# Editing a minibinder against an MPK-4-like phosphatase

The target is a dual specificity protein phosphatase, MPK-4-like, from Acalyptratae, possibly a single domain of it: MAQKHQARSGKPQDSGSLAREDFDGGPVSIDEIETGLFLGNLTAATHMETLKSFKITHILTLDSVPLPKHILEAGFLTTKYIQIADMPREDILQHLEGCVNFISSALDQNGIVLVHW

The starting binder has 63 residues: MSERERRLAELAEMFNSFLDELEEELRERREDGSEARRRFREKMKEVFRNILRFLREMKEEER

The two are predicted to dock like this:
């Protein structure tokens, strides 16, 4: 096994586990690509200290599973989950519009957006 | 028809291609250092930069 993921306390006991943390190894990855817009990995999106340090107020999740409850229930975050498997390509404009509207709302509130996968 | 509609259609094509690649990335669970993962990150940057540019253009028009 790789040498990096050593902190396992609190891991789910089921084989499926509620988040992708079981197989999403590696450190936090988060980069600002434009003023107020960050791209990052699942580790960044589930790490409360990182979210607070970068002052993230909005998370757009592009994944097959939603974020864990402790992130979704944090009072300082507004989240949007897009289940990629449920995006019929014939409705691609509608789905794009959803992403655009989410980001527009965040920017109007002077929020800081993290997009992750 | 309108310039707004043209820009949105271009974004939709990029978004559609990006979703195909995203589905493959989620299915493959590749290591972070792979060239394919690096190229996907660059495509994601391009898509969301274009979304922001579109939003700025809409706000200037609405002023």
């Amino acid at each position: 096994m790789a040498q990096k993921h050593q902190a396992r306390s609190g891991k789910p006991q089921d084989s499926g586990s509620l988040a992708r943390e079981d197989f999403d190894g590696g450190p936090v990855s988060i980069d600002e690509i434009e003023t107020g817009l960050f791209l990052g990995n699942l580790t960044a999106a589930t790490h409360m200290e990182t979210l607070k340090s970068f002052k993230i107020t909005h998370i757009l999740t592009l994944d097959s599973v939603p974020l864990p409850k402790h992130i979704l229930e944090a009072g300082f975050l507004t989240t949007k989950y897009i289940q990629i498997a449920d995006m019929p390509r014939e409705d691609i404009l509608q789905h794009l519009e959803g992403c655009v509207n989410f980001i527009s709302s965040a920017l109007d509130q002077n929020g800081i957006v993290l997009v992750h996968w | 028809m309108s310039e707004r509609e043209r820009r949105l259609a271009e974004l939709a094509e990029m978004f559609n291609s990006f979703l195909d690649e995203l589905e493959e990335e989620l299915r493959e669970r590749r290591e972070d250092g792979s060239e394919a993962r690096r190229r996907f990150r660059e495509k994601m940057k391009e898509v969301f930069r274009n979304i922001l540019r579109f939003l700025r253009e809409m706000k200037e028009e609405e002023r």

The site is a largely hydrophobic surface with charged edges. The binder's first helix lies against target Ile92, Leu93 and Leu96, the loop residues Ile84 and Met87, and the charged Arg89. Its second helix crosses target strand residues Ile33, Leu37, Leu39 and Val115 and reaches Trp117, Val100 and Ile103.

All structures and effects described here come from prediction, and no binding has been measured. Each mutant is compared with the parent sequence, the best design up to that point. Edited positions always belong to the binder.

## Alanine 12 to leucine, leucine 22 to phenylalanine

Predicted binding deteriorates after this pair of edits. In the parent sequence, Ala12 grazes target Ile92, Leu93 and Leu96, while Leu22 rests on Ile84 and Trp117. The mutant has no reliable pose. Both edits add bulk and may crowd the interface, but their effects cannot be separated.

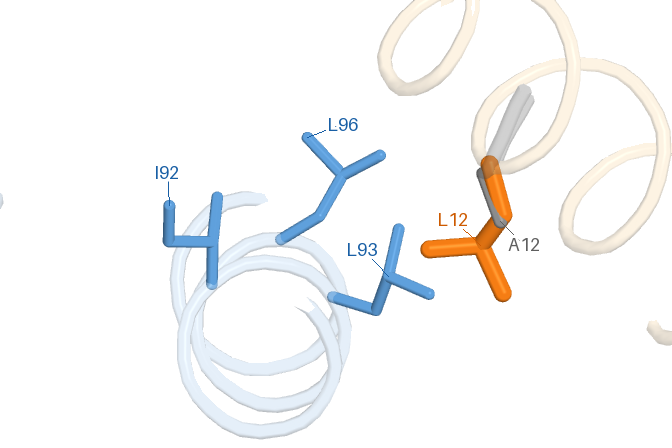
Alanine 12 to leucine beside target Ile92, Leu93 and Leu96, with the old side chain gray, the new one orange and target residues blue. Only one of the repeated predictions is pictured each time, with dashes for its possible hydrogen bonds; only those that persist from model to model count as bonds in the text.

## Leucine 26 to aspartate

Modelled affinity is reduced with aspartate at position 26. Leu26 lies against target Asp63, and the mutant cannot be placed with confidence. Repulsion between neighboring carboxylates is a plausible cause.

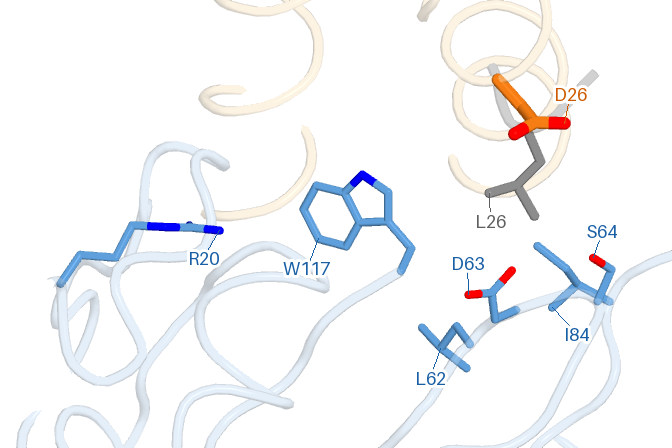
Leucine 26 to aspartate, with target Leu62, Asp63, Ile84 and Trp117.

## Asparagine 16 to arginine, phenylalanine 54 to histidine

With these two edits, predicted affinity falls sharply. Asn16 hydrogen-bonds to target Arg89 and touches Ile92, whereas Phe54 has no consistent target partner. No dependable pose emerges. Arg16 may repel Arg89, though the histidine could also be responsible.

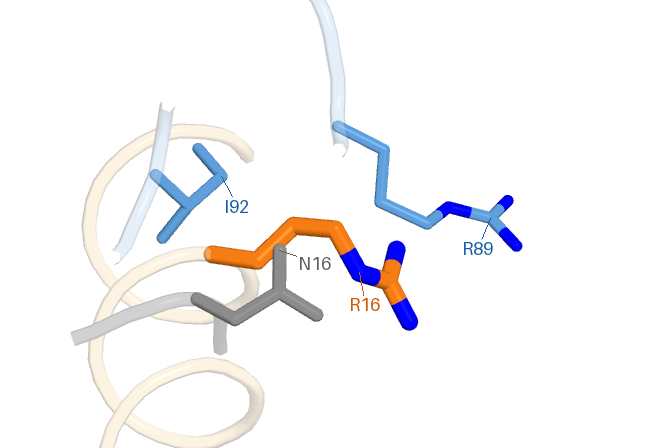
Asparagine 16 to arginine, with target Arg89 and Ile92.

## Phenylalanine 40 to tyrosine

Tyrosine at position 40 is expected to weaken the complex. Phe40 sits against target Trp117, which the tyrosine only brushes. The binder shifts, losing the salt bridge from its Arg41 to target Asp31. The added hydroxyl may be hard to accommodate in this nonpolar contact.

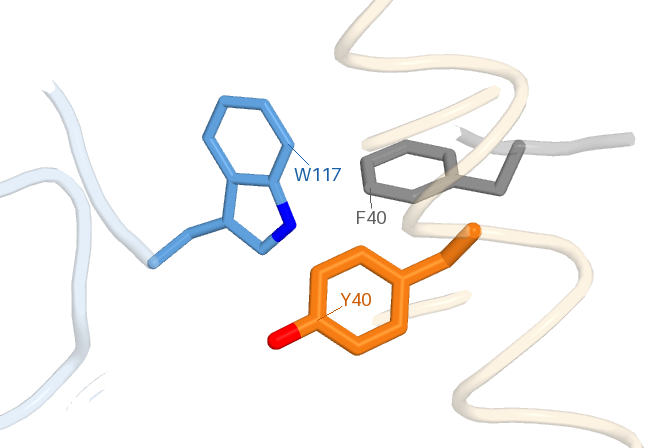
Phenylalanine 40 to tyrosine, with target Trp117.

## Leucine 19 to aspartate

Computed binding deteriorates after this edit. Leu19 nestles among target Met87, Arg89 and Ile92. Aspartate makes no lasting contact, even with Arg89 nearby, and the pose moves. The position appears to need nonpolar packing more than a complementary charge.

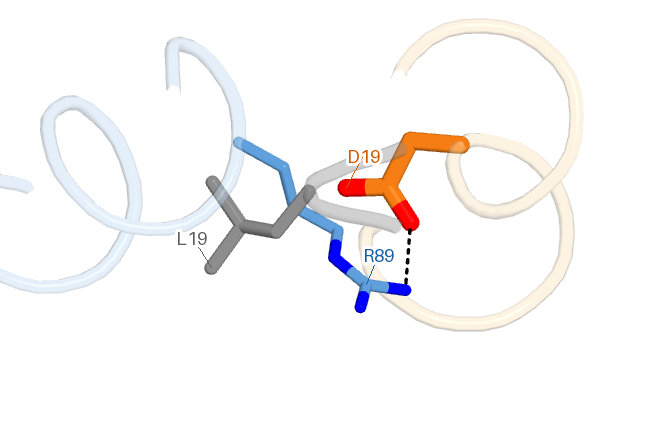
Leucine 19 to aspartate near target Arg89, with the old binder overlaid on the new pose.

## Phenylalanine 15 to leucine, glutamate 23 to glutamine

Predicted affinity is reduced for this double mutant, whose pose is uncertain. Phe15 fills a patch formed by target Met87, Ile92, His95, Leu96 and Cys99. Glu23 touches Ile84 and forms a salt bridge with Arg89. One edit shrinks a hydrophobic side chain and the other removes a charge, so either could contribute.

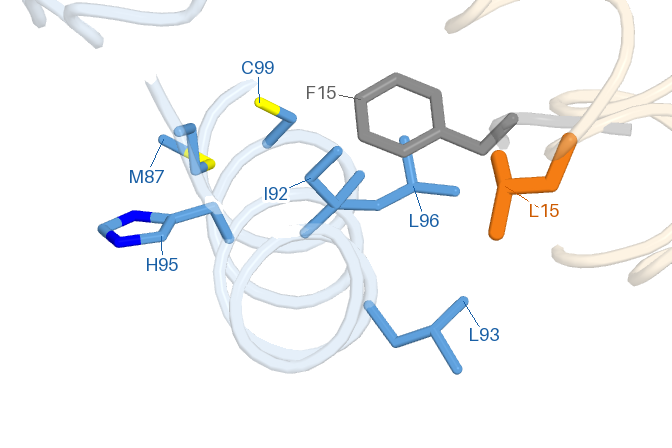
Phenylalanine 15 to leucine, with target Met87, Ile92, Leu93, His95, Leu96 and Cys99.

## Phenylalanine 15 to leucine

With this edit alone, affinity is predicted to decrease. Again no reliable pose is found, so losing the ring is enough to do harm even with Glu23 intact. Leucine is probably too small to span the patch between target Met87 and Cys99.

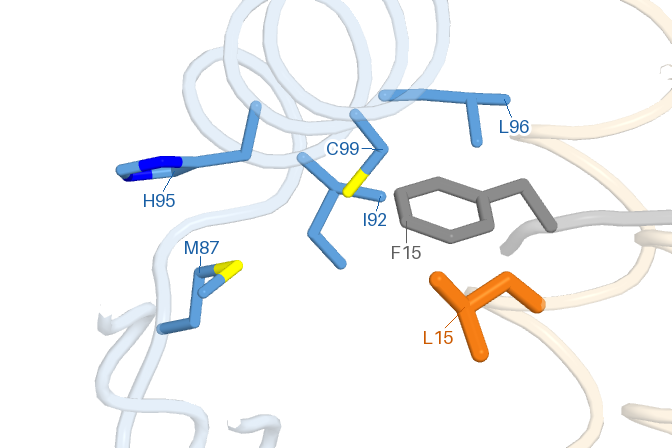
Phenylalanine 15 to leucine, with target Met87, Ile92, His95, Leu96 and Cys99.

## Lysine 45 to alanine

Alanine at position 45 is expected to strengthen the complex. Lys45 lies on target Ile33 and Leu39, while alanine keeps only Ile33. Binder Arg41 now reaches Leu39, Met44 reaches Leu62, and Arg49 hydrogen-bonds to the backbone of Ile33. Removing a long, charged side chain may let the second helix settle against the hydrophobic strands. This mutant becomes the parent sequence.

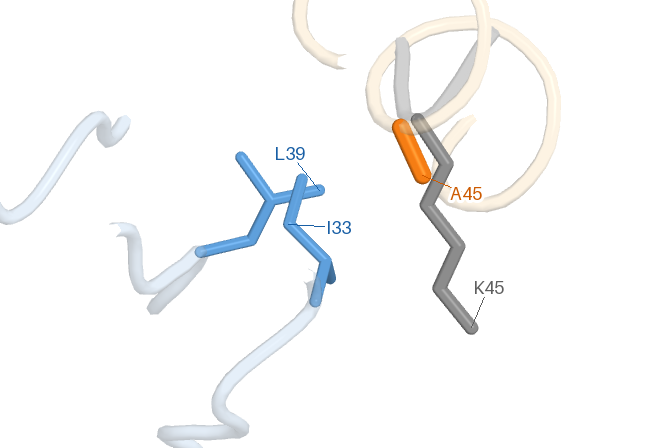
Lysine 45 to alanine, with target Ile33 and Leu39.

## Phenylalanine 40 to methionine, arginine 41 to asparagine

Predicted binding improves after these edits. Met40 keeps the contact with target Trp117 and adds target Phe23. Asn41 gives up arginine's salt bridge to Asp31 and its hydrogen bond to the Leu39 backbone, but still touches Leu39 and Trp117 and gains a hydrogen bond to the latter. Binder Phe18 also reaches Trp117.

A flexible side chain beside a short polar one may fit better around the tryptophan, although neither edit can be credited alone. Both pass into the parent sequence.

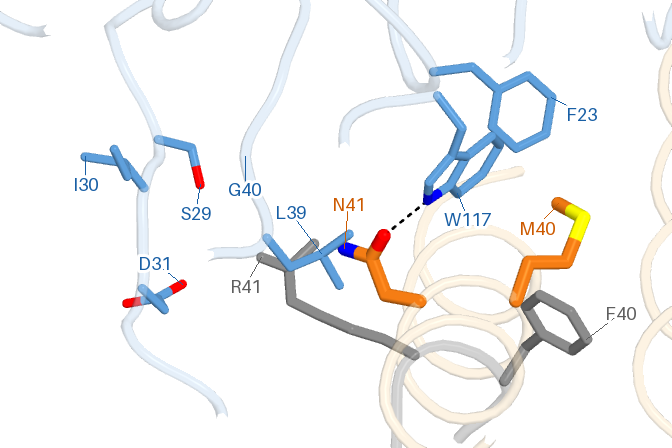
Phenylalanine 40 to methionine and arginine 41 to asparagine, with target Phe23, Asp31, Leu39 and Trp117.

## Glycine 33 to leucine

Modelled affinity is essentially unchanged by this edit. The backbone of binder Gly33 hydrogen-bonds to target Asp22, whereas leucine finds no regular partner. That peripheral bond seems to matter little, and the parent sequence keeps glycine.

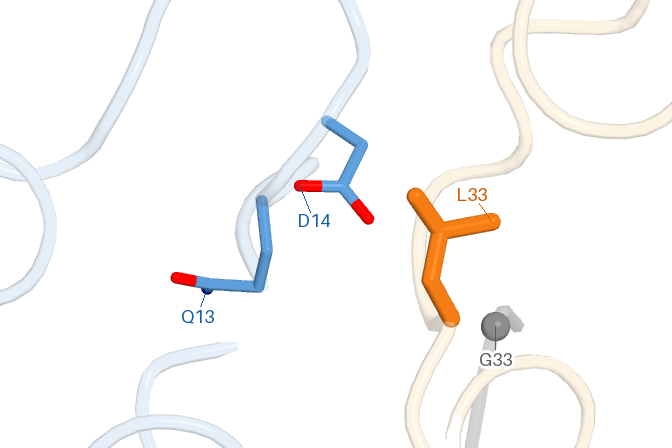
Glycine 33 to leucine, with target Gln13 and Asp14 and the old binder overlaid on the new pose.

## Leucine 52 to alanine

With alanine at position 52, affinity is predicted to stay about the same. Leu52 touches target Glu34, Leu37 and Leu107, and alanine retains only Glu34. A new salt bridge from binder Arg56 to Glu34 may offset the lost packing. The edit is not kept.

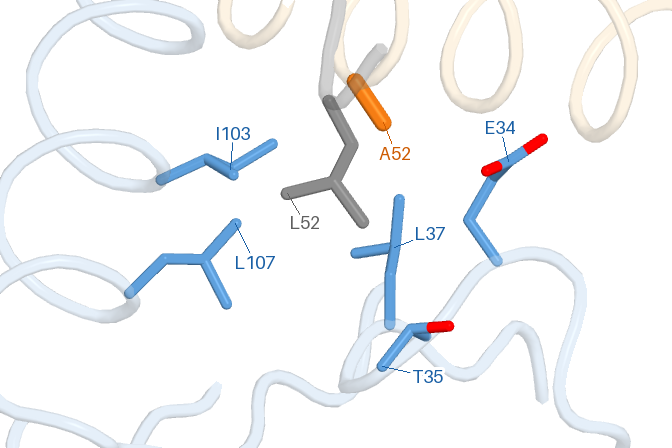
Leucine 52 to alanine, with target Glu34, Leu37, Ile103 and Leu107.

## Asparagine 16 to alanine

Alanine at position 16 is expected to leave the complex about as strong as before. The contact with target Ile92 survives, the hydrogen bond to Arg89 disappears, and the binder shifts so that its Phe15 meets His95 and Cys99. The hydrogen bond appears dispensable, but with no gain, asparagine stays.

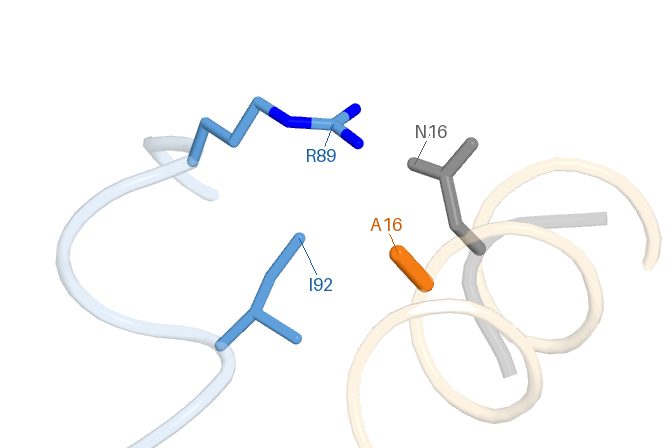
Asparagine 16 to alanine, with target Arg89 and Ile92.

## Methionine 44 to tryptophan

Computed binding deteriorates greatly after this edit. Met44 touches target Trp117, and tryptophan extends that contact to Leu39 and Leu62. However, binder Phe15 loses Leu62 and Met87, and Phe18 loses Trp117. The large ring probably makes its own contacts at the expense of the first helix.

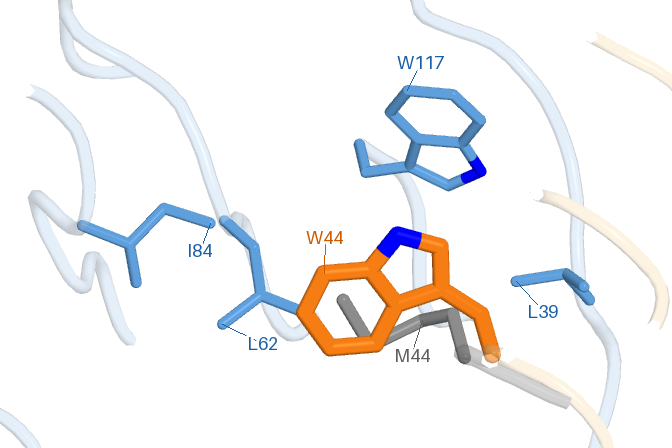
Methionine 44 to tryptophan, with target Leu39, Leu62, Ile84 and Trp117.

## Glutamate 23 to leucine

Predicted affinity is reduced with leucine at position 23. The salt bridge to target Arg89 gives way to packing on Ile84 and Ala85. The binder shifts, taking its Phe15 off Leu62 and Met87 and its Phe18 off Trp117. The cost may lie in this rearrangement as much as in the lost charge.

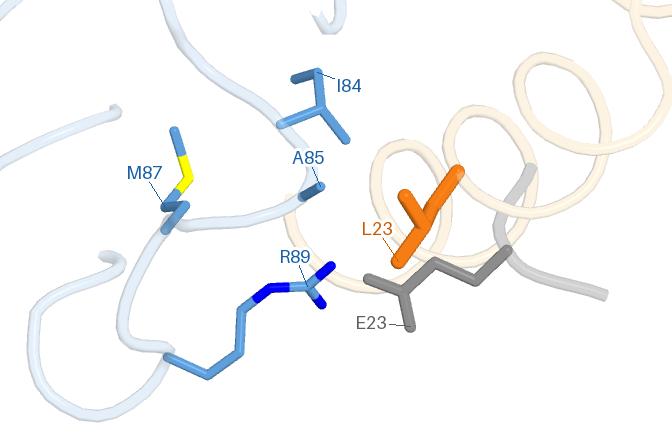
Glutamate 23 to leucine, with target Ile84, Ala85, Met87 and Arg89.

## Phenylalanine 48 to leucine

With leucine at position 48, affinity is predicted to increase. Phe48 contacts target Leu60, Leu62, Cys99, Ile103 and Val115. Leucine keeps Val115 and otherwise rests on Leu37 and Leu39. Binder Leu11, Ala12 and Met44 gain contacts with Leu96, Leu93 and Leu39, respectively.

The smaller side chain may seat both helices better. The gain comes even though binder Glu23 loses its salt bridge to Arg89, so that bridge is not essential. This mutant becomes the parent sequence.

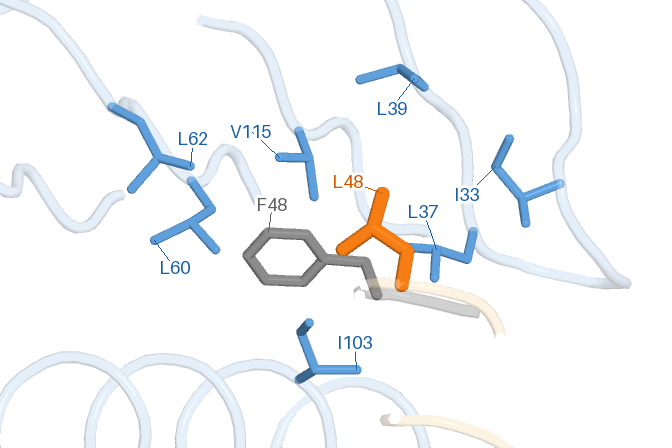
Phenylalanine 48 to leucine, with target Leu37, Leu39, Leu60, Leu62, Ile103 and Val115.

## Alanine 45 to proline

Proline at position 45 is expected to weaken the complex severely. Ala45 now only skims target Ile33 and Leu39. Proline presses on Leu39, but binder Asn41 loses that residue and Leu48 loses Leu37. Lacking a backbone amide hydrogen, proline probably distorts the helix that carries these side chains.

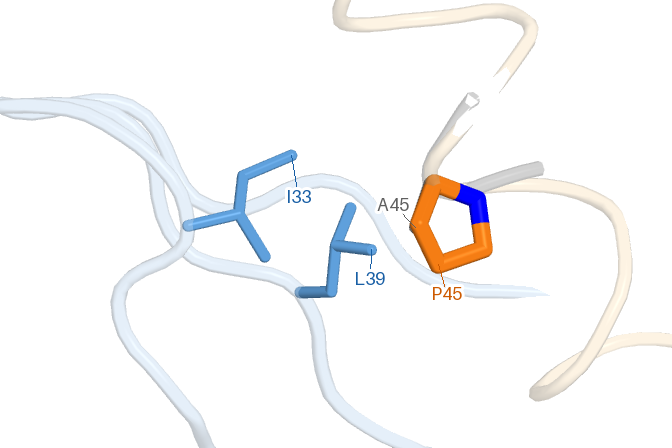
Alanine 45 to proline, with target Ile33 and Leu39.

## Leucine 19 to phenylalanine, phenylalanine 54 to isoleucine

Predicted binding deteriorates markedly after these edits. Leu19 touches target Ile84, Met87 and Ile92, and phenylalanine keeps only the first two. Phe54 rests on Val100 in this parent sequence, a contact that isoleucine loses. An oversized ring at 19 or a shorter reach at 54 could be responsible, and this mutant cannot distinguish them.

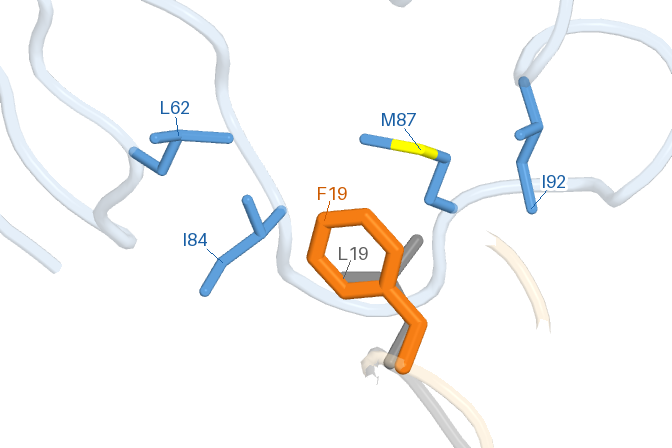
Leucine 19 to phenylalanine, with target Leu62, Ile84, Met87 and Ile92.

## What the target wants from a binder

The best design carries phenylalanine 40 to methionine, arginine 41 to asparagine, lysine 45 to alanine and phenylalanine 48 to leucine. It has a confidently modelled interface and is predicted to bind far better than the starting binder.

Its sequence is: MSERERRLAELAEMFNSFLDELEEELRERREDGSEARRRMNEKMAEVLRNILRFLREMKEEER

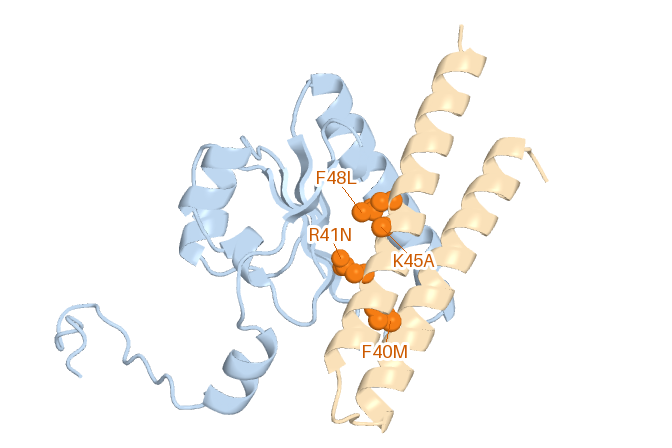
The final complex, with the target pale blue, the binder pale orange and side chains that differ from the start as orange spheres.

On the first helix, the predictions favor an aromatic ring at binder position 15, against target Leu62, Met87 and Leu96, and leucine at 19, against Ile84, Met87 and Ile92. On the second, they favor modest side chains: methionine at 40 paired with asparagine at 41 around target Trp117, methionine at 44, alanine at 45, and leucine at 48 over Leu37, Leu39 and Val115.

Binder Ile51, Phe54 and Leu55 complete the hydrophobic contact around target Val100. At the edge, Arg56 and Lys59 pair with target Glu34 and Asp108, although these salt bridges are not tested directly. Binder positions 16 and 52 tolerate alanine, and 33 tolerates leucine.

The predictions disfavor aspartate at binder positions 19 and 26, leucine at 15 and 23, tyrosine at 40, tryptophan at 44 and proline at 45. Overall, they favor side chains sized so that both helices can rest on the target together.